# Editing an antibody against a Shewanella zinc finger protein

The target is a TraR/DksA C4-type zinc finger protein from Shewanella: MKTDNIVDKLSKIEIDLKTQAQRFLPHNMAHLNLQTHTISQSIQLMTETLGKKHPITLQLIQLDAAWCQLEMGLYGLCSDCEIQINHQVLEQFPLKQRCSSCEEKHLHLAHKRKLSHC

Starting antibody Fv, with heavy (HC) and light (LC) chains each numbered sequentially: VH: QVQLQQSGPGLVKPSQTLSLTCGISGDSITGQNIFWNWLRQSPSRGLEWLGRTYVTGSWTNDYAVSMKSRITINPDTSRNQFSLQLNSVTPEDTAVYYCARIKGPLGGGGPGRIDVWGRGTLVTVSS VL: QSVLTQPPSASGTPGQRVTISCSGSSSNIGDGYINWYQQVPGKPPKLLIYYHMRRSSGVSDRFSGSKSGTSASLAISGLQSEDEADYYCEASPGNDIDHVFGGGTKLTVL

Backbone model:
Amino acid sequence: MKTDNIVDKLSKIEIDLKTQAQRFLPHNMAHLNLQTHTISQSIQLMTETLGKKHPITLQLIQLDAAWCQLEMGLYGLCSDCEIQINHQVLEQFPLKQRCSSCEEKHLHLAHKRKLSHC
Amino acid sequence: QVQLQQSGPGLVKPSQTLSLTCGISGDSITGQNIFWNWLRQSPSRGLEWLGRTYVTGSWTNDYAVSMKSRITINPDTSRNQFSLQLNSVTPEDTAVYYCARIKGPLGGGGPGRIDVWGRGTLVTVSS
Amino acid sequence: QSVLTQPPSASGTPGQRVTISCSGSSSNIGDGYINWYQQVPGKPPKLLIYYHMRRSSGVSDRFSGSKSGTSASLAISGLQSEDEADYYCEASPGNDIDHVFGGGTKLTVL
């Protein structure tokens, strides 16, 4: 609905994901505070701890991509075709990167994914 | 590195026009998602945003509500600079004036942050 | 005067954690995007934190920011003498064009 709420939503998602990720740290890493880490540092640690395909790791990757798109002025546009993603979809799924048709194509493409960094 | 070089007189008489120029090095005035701004800072008023100029298709100027009647900001693409003119100044306009770059994803009213500041120019309005 | 309210001063000793508050309303902080600036005397402000909690390039992870409702906060952990400066919050409004600022907080490192 309102694009001026997106920073609030991404910030809340980041806090929540880092809180969840914190719970997976082994005891010898309990001194770390993921809230002070960059998303990249958190992704790296979660990849090593939980694996790249773990839901928390994947959501952190999607969050990093969403912030990167926001920095480039591209948030809300499909990453593949640049058509505006439906605002109601973004309201429910703020980390959505692709429109419906491009998402369908992406699910059929094996292992062709590039992570974009800001 | 992006740098902003300010120039202009530091003393202006009441009722005259304050005129400042900001040169840009290390970046283009026509950059995407870039807004060129003037701000000022005084002990009595603190930091105040005055207005901006930017281009997405054509040039757009946005001015603070309190300044709209007196302010003009002009880009000069050939010199890669932008200017501030503030008409009918009074001693209350005495401040350090800054030009600044705001980076943001949206034009006009979108989110932004001031990531590059000029060094500041003290402008005194006095008889 | 300033639209956003900050305490005029704050202090701490080296190694401590200090927080600086920034209070506003639904129309500025509530709907807006919060940035923080550091200003050393005699110099222009420098961006520390943008979009509530993201650190600007080159800024130490000792600095962190947050937003809750109509308030925002800057935290500095492991306080160092070079952190002594003025700190300003800013709200970039979501649907307005005006940027609004706090009155600034002078941080003293004892």
């Amino acid at each position: 609905m309102k694009t001026d709420n997106i920073v609030d939503k991404l910030s809340k998602i980041e806090i929540d994901l880092k809180t969840q990720a914190q719970r997976f740290l082994p005891h010898n890493m309990a001194h770390l505070n993921l809230q002070t880490h960059t998303i990249s540092q958190s992704i790296q640690l979660m990849t090593e701890t939980l694996g790249k395909k773990h839901p928390i790791t994947l959501q952190l990757i999607q969050l990093d991509a969403a912030w990167c798109q926001l920095e480039m002025g591209l948030y809300g546009l499909c990453s593949d075709c640049e058509i505006q993603i439906n605002h109601q979809v973004l309201e429910q799924f703020p980390l959505k990167q692709r429109c419906s048709s491009c998402e369908e194509k992406h699910l059929h493409l094996a292992h062709k994914r590039k992570l974009s960094h800001c | 590195q992006v740098q902003l070089q300010q120039s202009g007189p530091g003393l202006v008489k009441p009722s005259q026009t304050l005129s400042l120029t900001c040169g840009i090095s290390g970046d283009s005035i026509t950059g995407q998602n870039i807004f060129w701004n003037w701000l000022r800072q005084s002990p009595s008023r603190g930091l105040e945003w005055l207005g901006r100029t930017y281009v997405t298709g054509s040039w757009t100027n946005d001015y603070a509500v309190s300044m709209k009647s007196r302010i003009t900001i002009n880009p000069d693409t050939s010199r890669n600079q932008f200017s501030l003119q503030l008409n009918s100044v009074t001693p209350e306009d005495t401040a350090v004036y800054y030009c600044a770059r705001i980076k943001g994803p949206l034009g006009g009213g979108g989110p932004g942050r001031i990531d590059v500041w000029g060094r500041g120019t003290l402008v005194t309005v006095s008889s | 005067q300033s639209v956003l309210t900050q305490p005029p001063s704050a202090s701490g000793t080296p190694g401590q954690r200090v927080t600086i508050s920034c209070s506003g309303s639904s129309s500025n902080i509530g709907d807006g995007y919060i940035n923080w600036y550091q200003q050393v005397p005699g110099k222009p402000p420098k961006l520390l934190i943008y979009y509530h909690m993201r650190r600007s390039s080159g800024v130490s992870d000792r600095f962190s920011g947050s937003k809750s409702g109509t308030s925002a906060s800057l935290a500095i952990s492991g306080l160092q003498s070079e952190d002594e400066a003025d700190y300003y919050c800013e709200a970039s409004p979501g649907n307005d064009i005006d940027h609004v600022f706090g009155g600034g907080t002078k941080l003293t490192v004892l």

Every structure and outcome here reflects a computational prediction of the interface, not a laboratory measurement.

## Mutant 1

Q: HC Arg113 salt-bridges target Glu71, which LC Tyr50 hydrogen-bonds and packs against. LC Gly30 grazes target Asp8, and LC Tyr33 rests on target Val7. What follows from changing HC arginine 113 to phenylalanine, plus LC glycine 30 to asparagine, tyrosine 33 to lysine and tyrosine 50 to phenylalanine?

A: A large predicted loss, with no reliable placement on the target. Removing polar partners of Glu71 may contribute, but no edit is isolated.

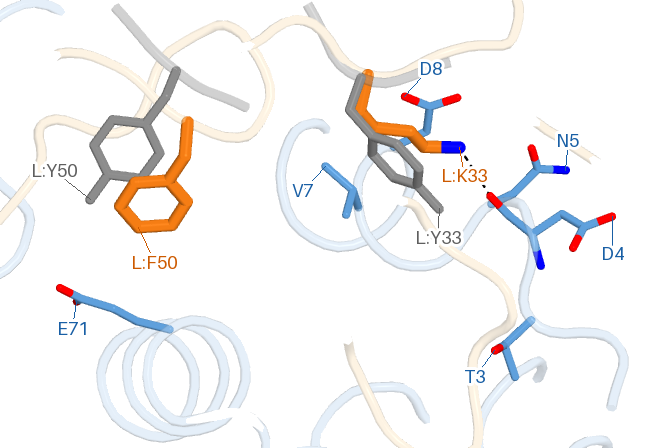
LC tyrosine 33 to lysine and tyrosine 50 to phenylalanine near target Val7 and Glu71, with old side chains gray, new ones orange and target residues blue. In every panel, a dashed line is a polar contact in that particular model; the discussion ignores those that don't recur across predictions.

## Mutant 2

Q: LC Gly30 grazes target Asp8, LC His52 contacts target Val7 and Asp8, LC Met53 covers target Ser11, Glu14 and Ile15, and LC Arg55 hydrogen-bonds target Thr36. How does changing glycine 30 to lysine, histidine 52 to tyrosine, methionine 53 to tryptophan and arginine 55 to lysine fare?

A: The predicted loss is large, and the docking becomes uncertain. The bigger rings might crowd the target helix, though any edit could be responsible.

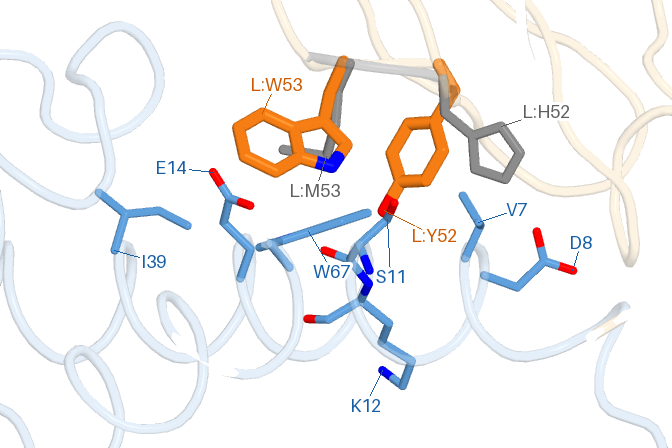
LC methionine 53 to tryptophan and histidine 52 to tyrosine, overlaid on the earlier pose beside target Val7, Asp8 and Ser11.

## Mutant 3

Q: Framework residue LC Tyr50 hydrogen-bonds and packs against target Glu71. What does tyrosine 50 to lysine do?

A: The prediction is essentially unchanged, so the start remains the working design. Lysine salt-bridges Glu71, and LC Tyr51 gains packing there. Losing the old tyrosine's contacts may offset these additions.

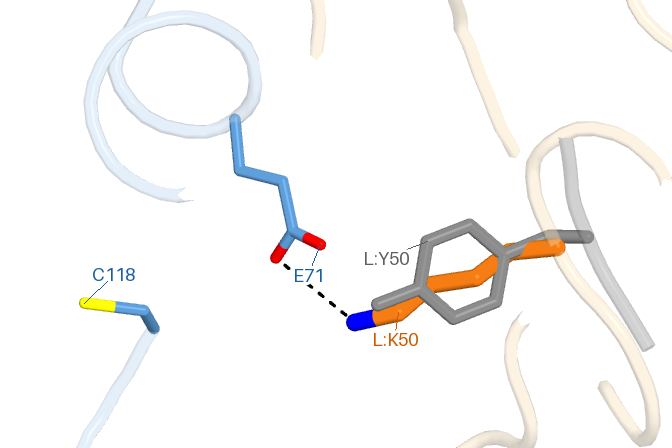
LC tyrosine 50 to lysine, with target Glu71 and Cys118.

## Mutant 4

Q: LC Arg55, in CDR-L2, hydrogen-bonds the backbone of target Thr36. What about arginine 55 to leucine?

A: This edit alone brings a large predicted loss. No dependable pose emerges, plausibly because leucine's side chain cannot donate that hydrogen bond.

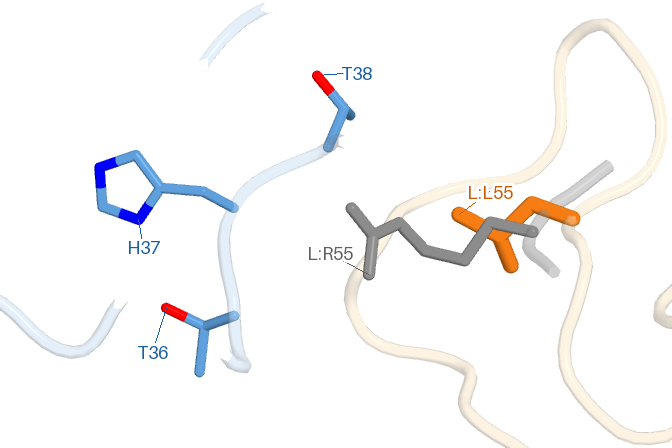
LC arginine 55 to leucine, with target Thr36, His37 and Thr38.

## Mutant 5

Q: LC Tyr51 lies against target Val7 and Trp67, while LC Asp31, Gly94 and Asn95 make no consistent contact. What comes of aspartate 31 to glycine, tyrosine 51 to phenylalanine, glycine 94 to leucine and asparagine 95 to alanine?

A: A large predicted loss, leaving the complex poorly defined. Phenylalanine keeps an aromatic ring, so the contacts offer no clear explanation.

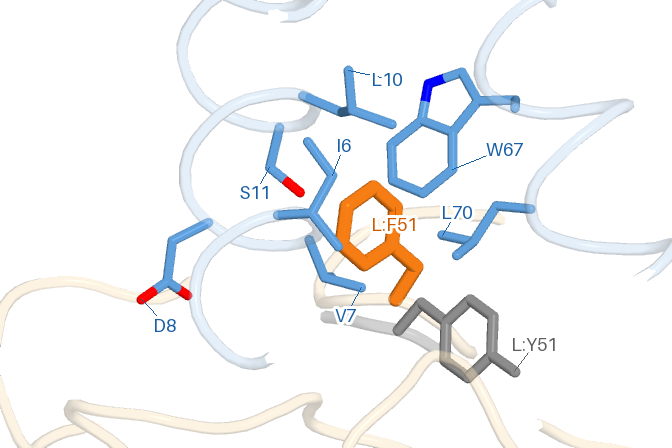
LC tyrosine 51 to phenylalanine, overlaid on the earlier pose beside target Val7 and Trp67.

## Mutant 6

Q: HC Asn33 hydrogen-bonds target Met72's backbone, and HC Pro105 brushes target Leu70 and Gly73. LC Tyr51 and His52 share target Val7, also touching target Trp67 and Asp8, respectively. What happens with HC asparagine 33 to leucine and proline 105 to asparagine, plus LC tyrosine 51 to tryptophan and histidine 52 to serine?

A: The prediction stays about level, and the edits are dropped. In a shifted pose, both HC replacements touch Gly73, and HC Asn105 hydrogen-bonds the backbone of target Leu74 and Tyr75. LC Trp51 additionally reaches target Leu70 and Glu71. However, LC Ser52 disengages, and LC Met53 leaves its helix patch for target Trp67. These trades may cancel.

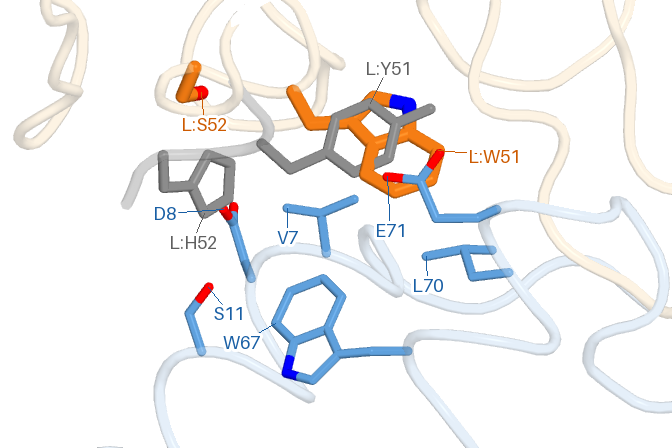
LC tyrosine 51 to tryptophan and histidine 52 to serine, with target Val7, Asp8 and Trp67.

## Mutant 7

Q: LC Arg54, in CDR-L2, leans on target Trp67 and salt-bridges target Glu71. How does arginine 54 to aspartate fare?

A: It gives a large predicted loss and no credible docking. Aspartate is probably too short for that packing and may repel Glu71.

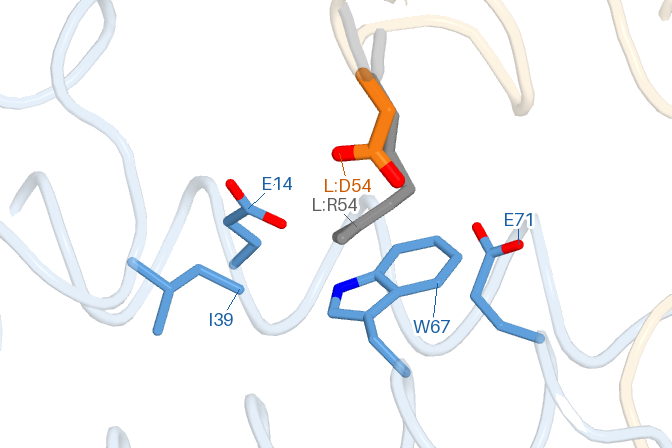
LC arginine 54 to aspartate, overlaid on the earlier pose beside target Trp67 and Glu71.

## Mutant 8

Q: At the same contact with target Trp67 and Glu71, what does LC arginine 54 to tryptophan do?

A: Again the predicted loss is large and the placement uncertain. Tryptophan offers packing surface but no charge, suggesting that bulk cannot replace the salt bridge.

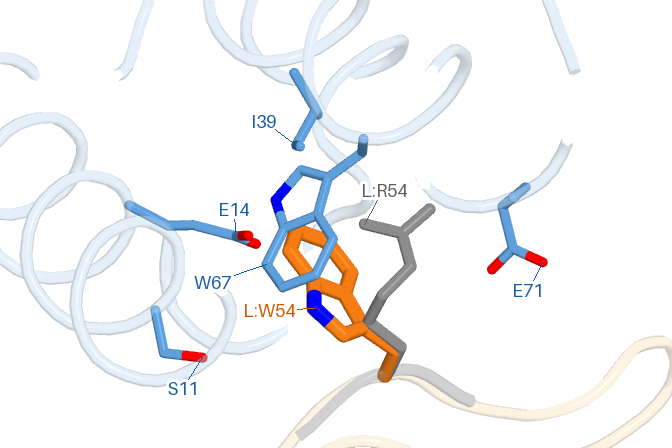
LC arginine 54 to tryptophan, overlaid on the earlier pose beside target Trp67 and Glu71.

## Mutant 9

Q: LC Tyr50 still hydrogen-bonds and packs against target Glu71. What follows from tyrosine 50 to arginine?

A: A predicted gain makes this the working design. Arginine both salt-bridges and packs against Glu71, and LC Tyr51 gains packing there too. Lysine also supplies the bridge and the Tyr51 contact, so arginine's own packing likely makes the difference.

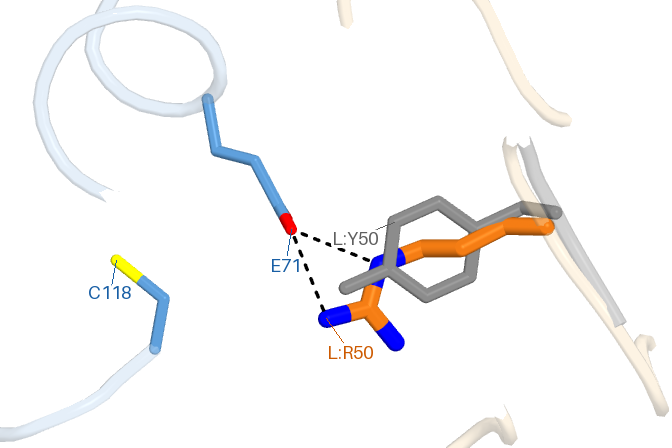
LC tyrosine 50 to arginine, with target Glu71 and Cys118.

## Mutant 10

Q: HC Asn33 hydrogen-bonds target Met72's backbone. LC Asp31's backbone now bonds to target Asn5, LC Tyr33 covers target Asn5 and Val7, and LC Asp98 lacks a stable contact. What comes of HC asparagine 33 to isoleucine, plus LC aspartate 31 to threonine, tyrosine 33 to valine and aspartate 98 to glutamate?

A: Together they yield a predicted gain and join the working design. HC Ile33 packs against target Met72 and Gly73. LC Thr31 keeps the backbone bond, LC Val33 touches Val7, and LC Glu98 stays unengaged. Branched hydrophobic side chains may suit these nonpolar spots, but no single edit can be credited.

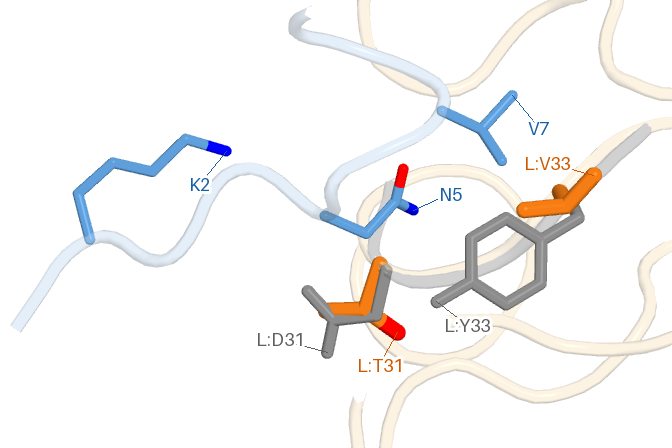
LC tyrosine 33 to valine and aspartate 31 to threonine, with target Asn5 and Val7.

## Mutant 11

Q: HC Pro105, in CDR-H3, now rests on target Leu70. What does proline 105 to valine change?

A: Little, by prediction, so proline stays. Valine also packs against Leu70, suggesting that either small nonpolar residue serves.

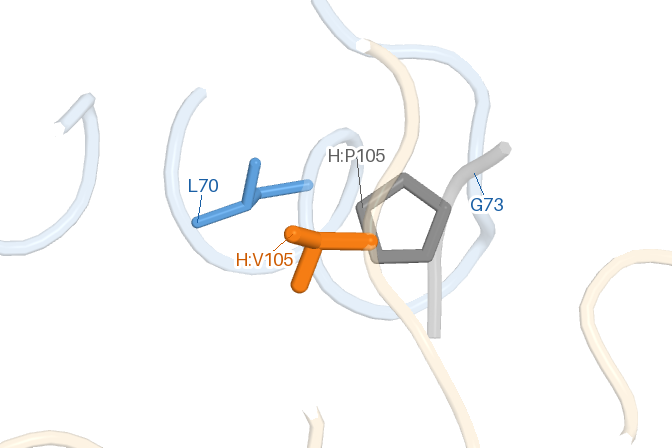
HC proline 105 to valine, with target Leu70 and Gly73.

## Mutant 12

Q: LC Arg50 salt-bridges and packs against target Glu71. What about arginine 50 to proline?

A: A large predicted loss follows. Proline makes no lasting contact, and HC Arg113 also loses its bridge to Glu71, although LC Tyr51 gains target Leu70. Position 50 may help organize the contacts around this glutamate.

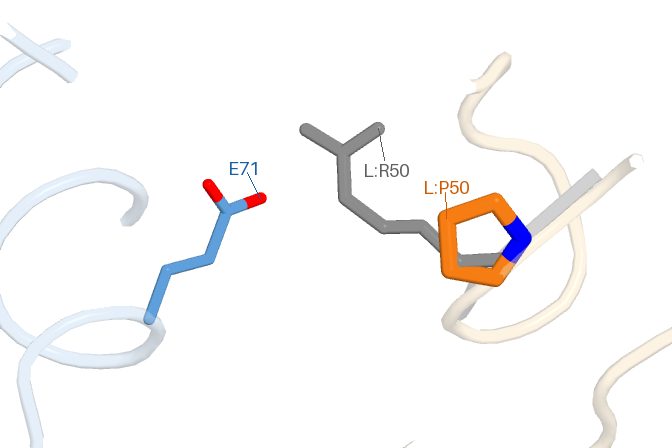
LC arginine 50 to proline, with target Glu71.

## Mutant 13

Q: LC Arg54 now salt-bridges target Glu14 and Glu71 while touching target Trp67. How does arginine 54 to tryptophan fare in this setting?

A: The predicted loss is again large, with no trustworthy pose. The accumulated edits apparently cannot compensate for the missing charge.

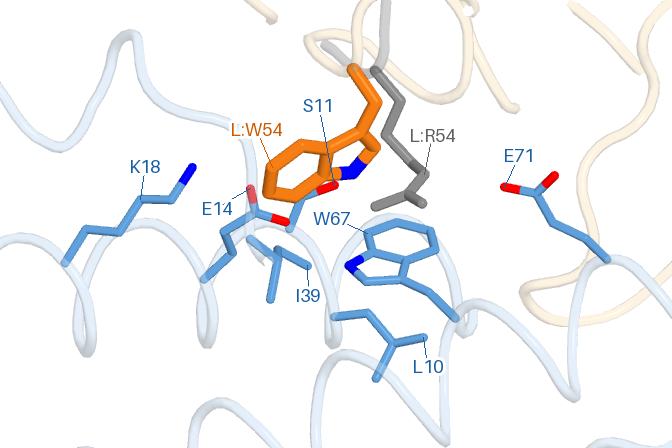
LC arginine 54 to tryptophan, overlaid on the earlier pose beside target Glu14, Trp67 and Glu71.

## Mutant 14

Q: HC Gly109 has no regular contact, LC Gly32's backbone hydrogen-bonds target Asn5, and LC Arg50 and Arg54 bridge to target Glu71. What happens with HC glycine 109 to arginine, plus LC glycine 32 to isoleucine, arginine 50 to glycine and arginine 54 to glutamine?

A: The set produces a large predicted loss and cannot be placed reliably. Stripping positive charge from around Glu71 is one plausible cause.

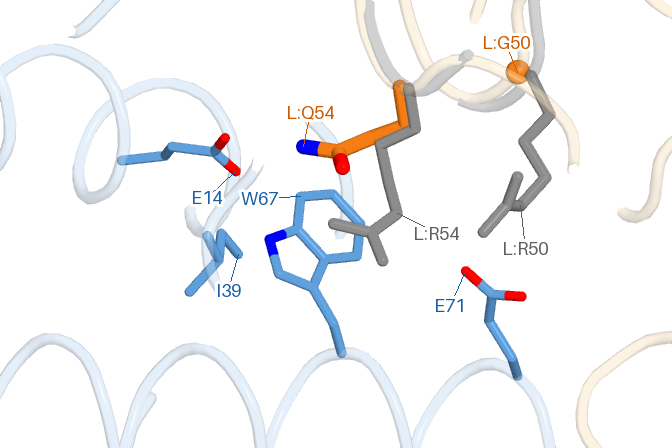
LC arginine 54 to glutamine and arginine 50 to glycine, overlaid on the earlier pose beside target Glu14 and Glu71.

## Mutant 15

Q: LC Gly32, in CDR-L1, uses its backbone to hydrogen-bond target Asn5. What does glycine 32 to isoleucine do alone?

A: It causes a large predicted loss. Isoleucine only grazes Asn5, perhaps because the bond needs a loop shape that glycine adopts more easily.

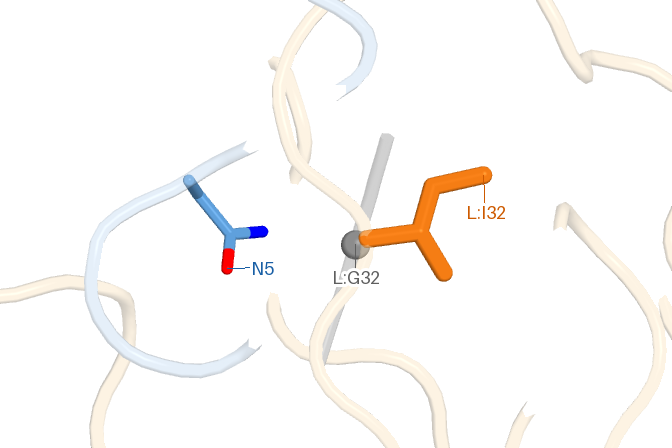
LC glycine 32 to isoleucine, with target Asn5.

## Mutant 16

Q: LC Val33 sits against target Val7. What follows from valine 33 to leucine?

A: The result is a predicted loss. Leucine still touches Val7, but LC Gly32 loses its backbone bond to target Asn5. The longer side chain may nudge the loop away.

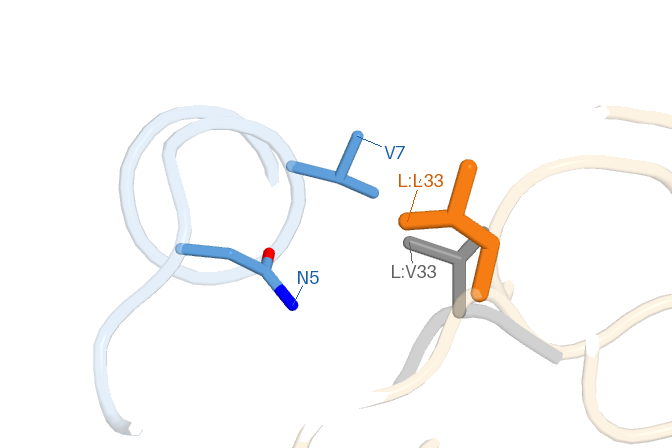
LC valine 33 to leucine, with target Asn5 and Val7.

## Mutant 17

Q: HC Ile33 covers target Met72 and Gly73, and HC Gly109 is unengaged. LC Arg54 contacts target Glu14, Trp67 and Glu71, and LC Arg55 bonds to target Thr36. What comes of HC isoleucine 33 to leucine and glycine 109 to leucine, plus LC arginine 54 to tyrosine and arginine 55 to serine?

A: A large predicted loss, without a settled pose. Earlier single edits implicate the missing arginines, while the HC effects remain unresolved.

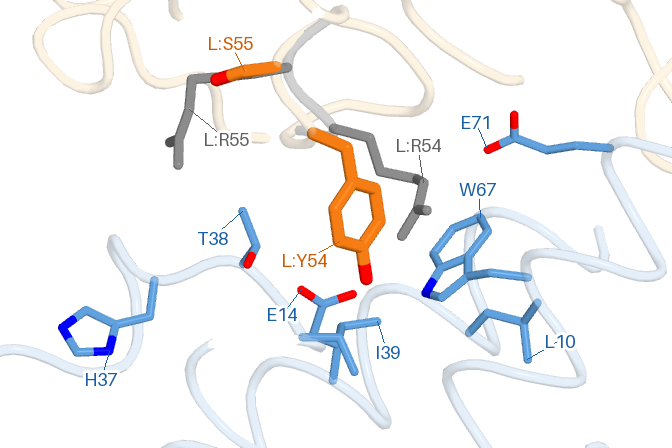
LC arginine 54 to tyrosine and arginine 55 to serine, overlaid on the earlier pose beside target Glu14, Trp67 and Glu71.

## What the predictions favor

Mutant 10, which inherits LC Arg50 from mutant 9, is the best overall. It shows a large predicted gain over the start, with a moderately confident interface.

Final sequence: VH: QVQLQQSGPGLVKPSQTLSLTCGISGDSITGQIIFWNWLRQSPSRGLEWLGRTYVTGSWTNDYAVSMKSRITINPDTSRNQFSLQLNSVTPEDTAVYYCARIKGPLGGGGPGRIDVWGRGTLVTVSS VL: QSVLTQPPSASGTPGQRVTISCSGSSSNIGTGVINWYQQVPGKPPKLLIRYHMRRSSGVSDRFSGSKSGTSASLAISGLQSEDEADYYCEASPGNDIEHVFGGGTKLTVL

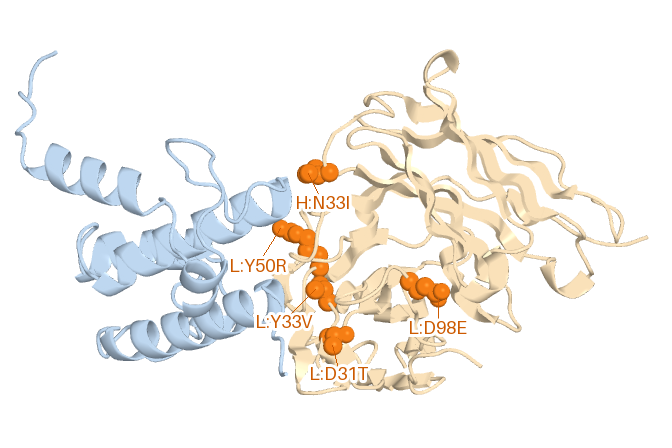
The final complex, with the target pale blue, the binder pale orange and side chains differing from the start as orange spheres.

The predictions favor positive charge around target Glu71, supplied by arginines at LC 50, LC 54 and HC 113. LC Arg54 also reaches target Glu14, LC Arg55 bonds to target Thr36's backbone, and LC His52 and Lys67 partner target Asp8.

Packing surrounds these polar contacts: aromatic LC Tyr51 on target Val7 and Trp67, flexible LC Met53 along target Ser11, Glu14 and Ile15, and proline or valine at HC 105 on target Leu70. The favored design also sets hydrophobic HC Ile33 on target Met72, and keeps LC Gly32 and compact LC Val33 beside target Asn5 and Val7.

The predictions argue against removing the arginines at LC 54 or 55, placing proline at LC 50, or crowding CDR-L1 with isoleucine at LC 32 or leucine at LC 33.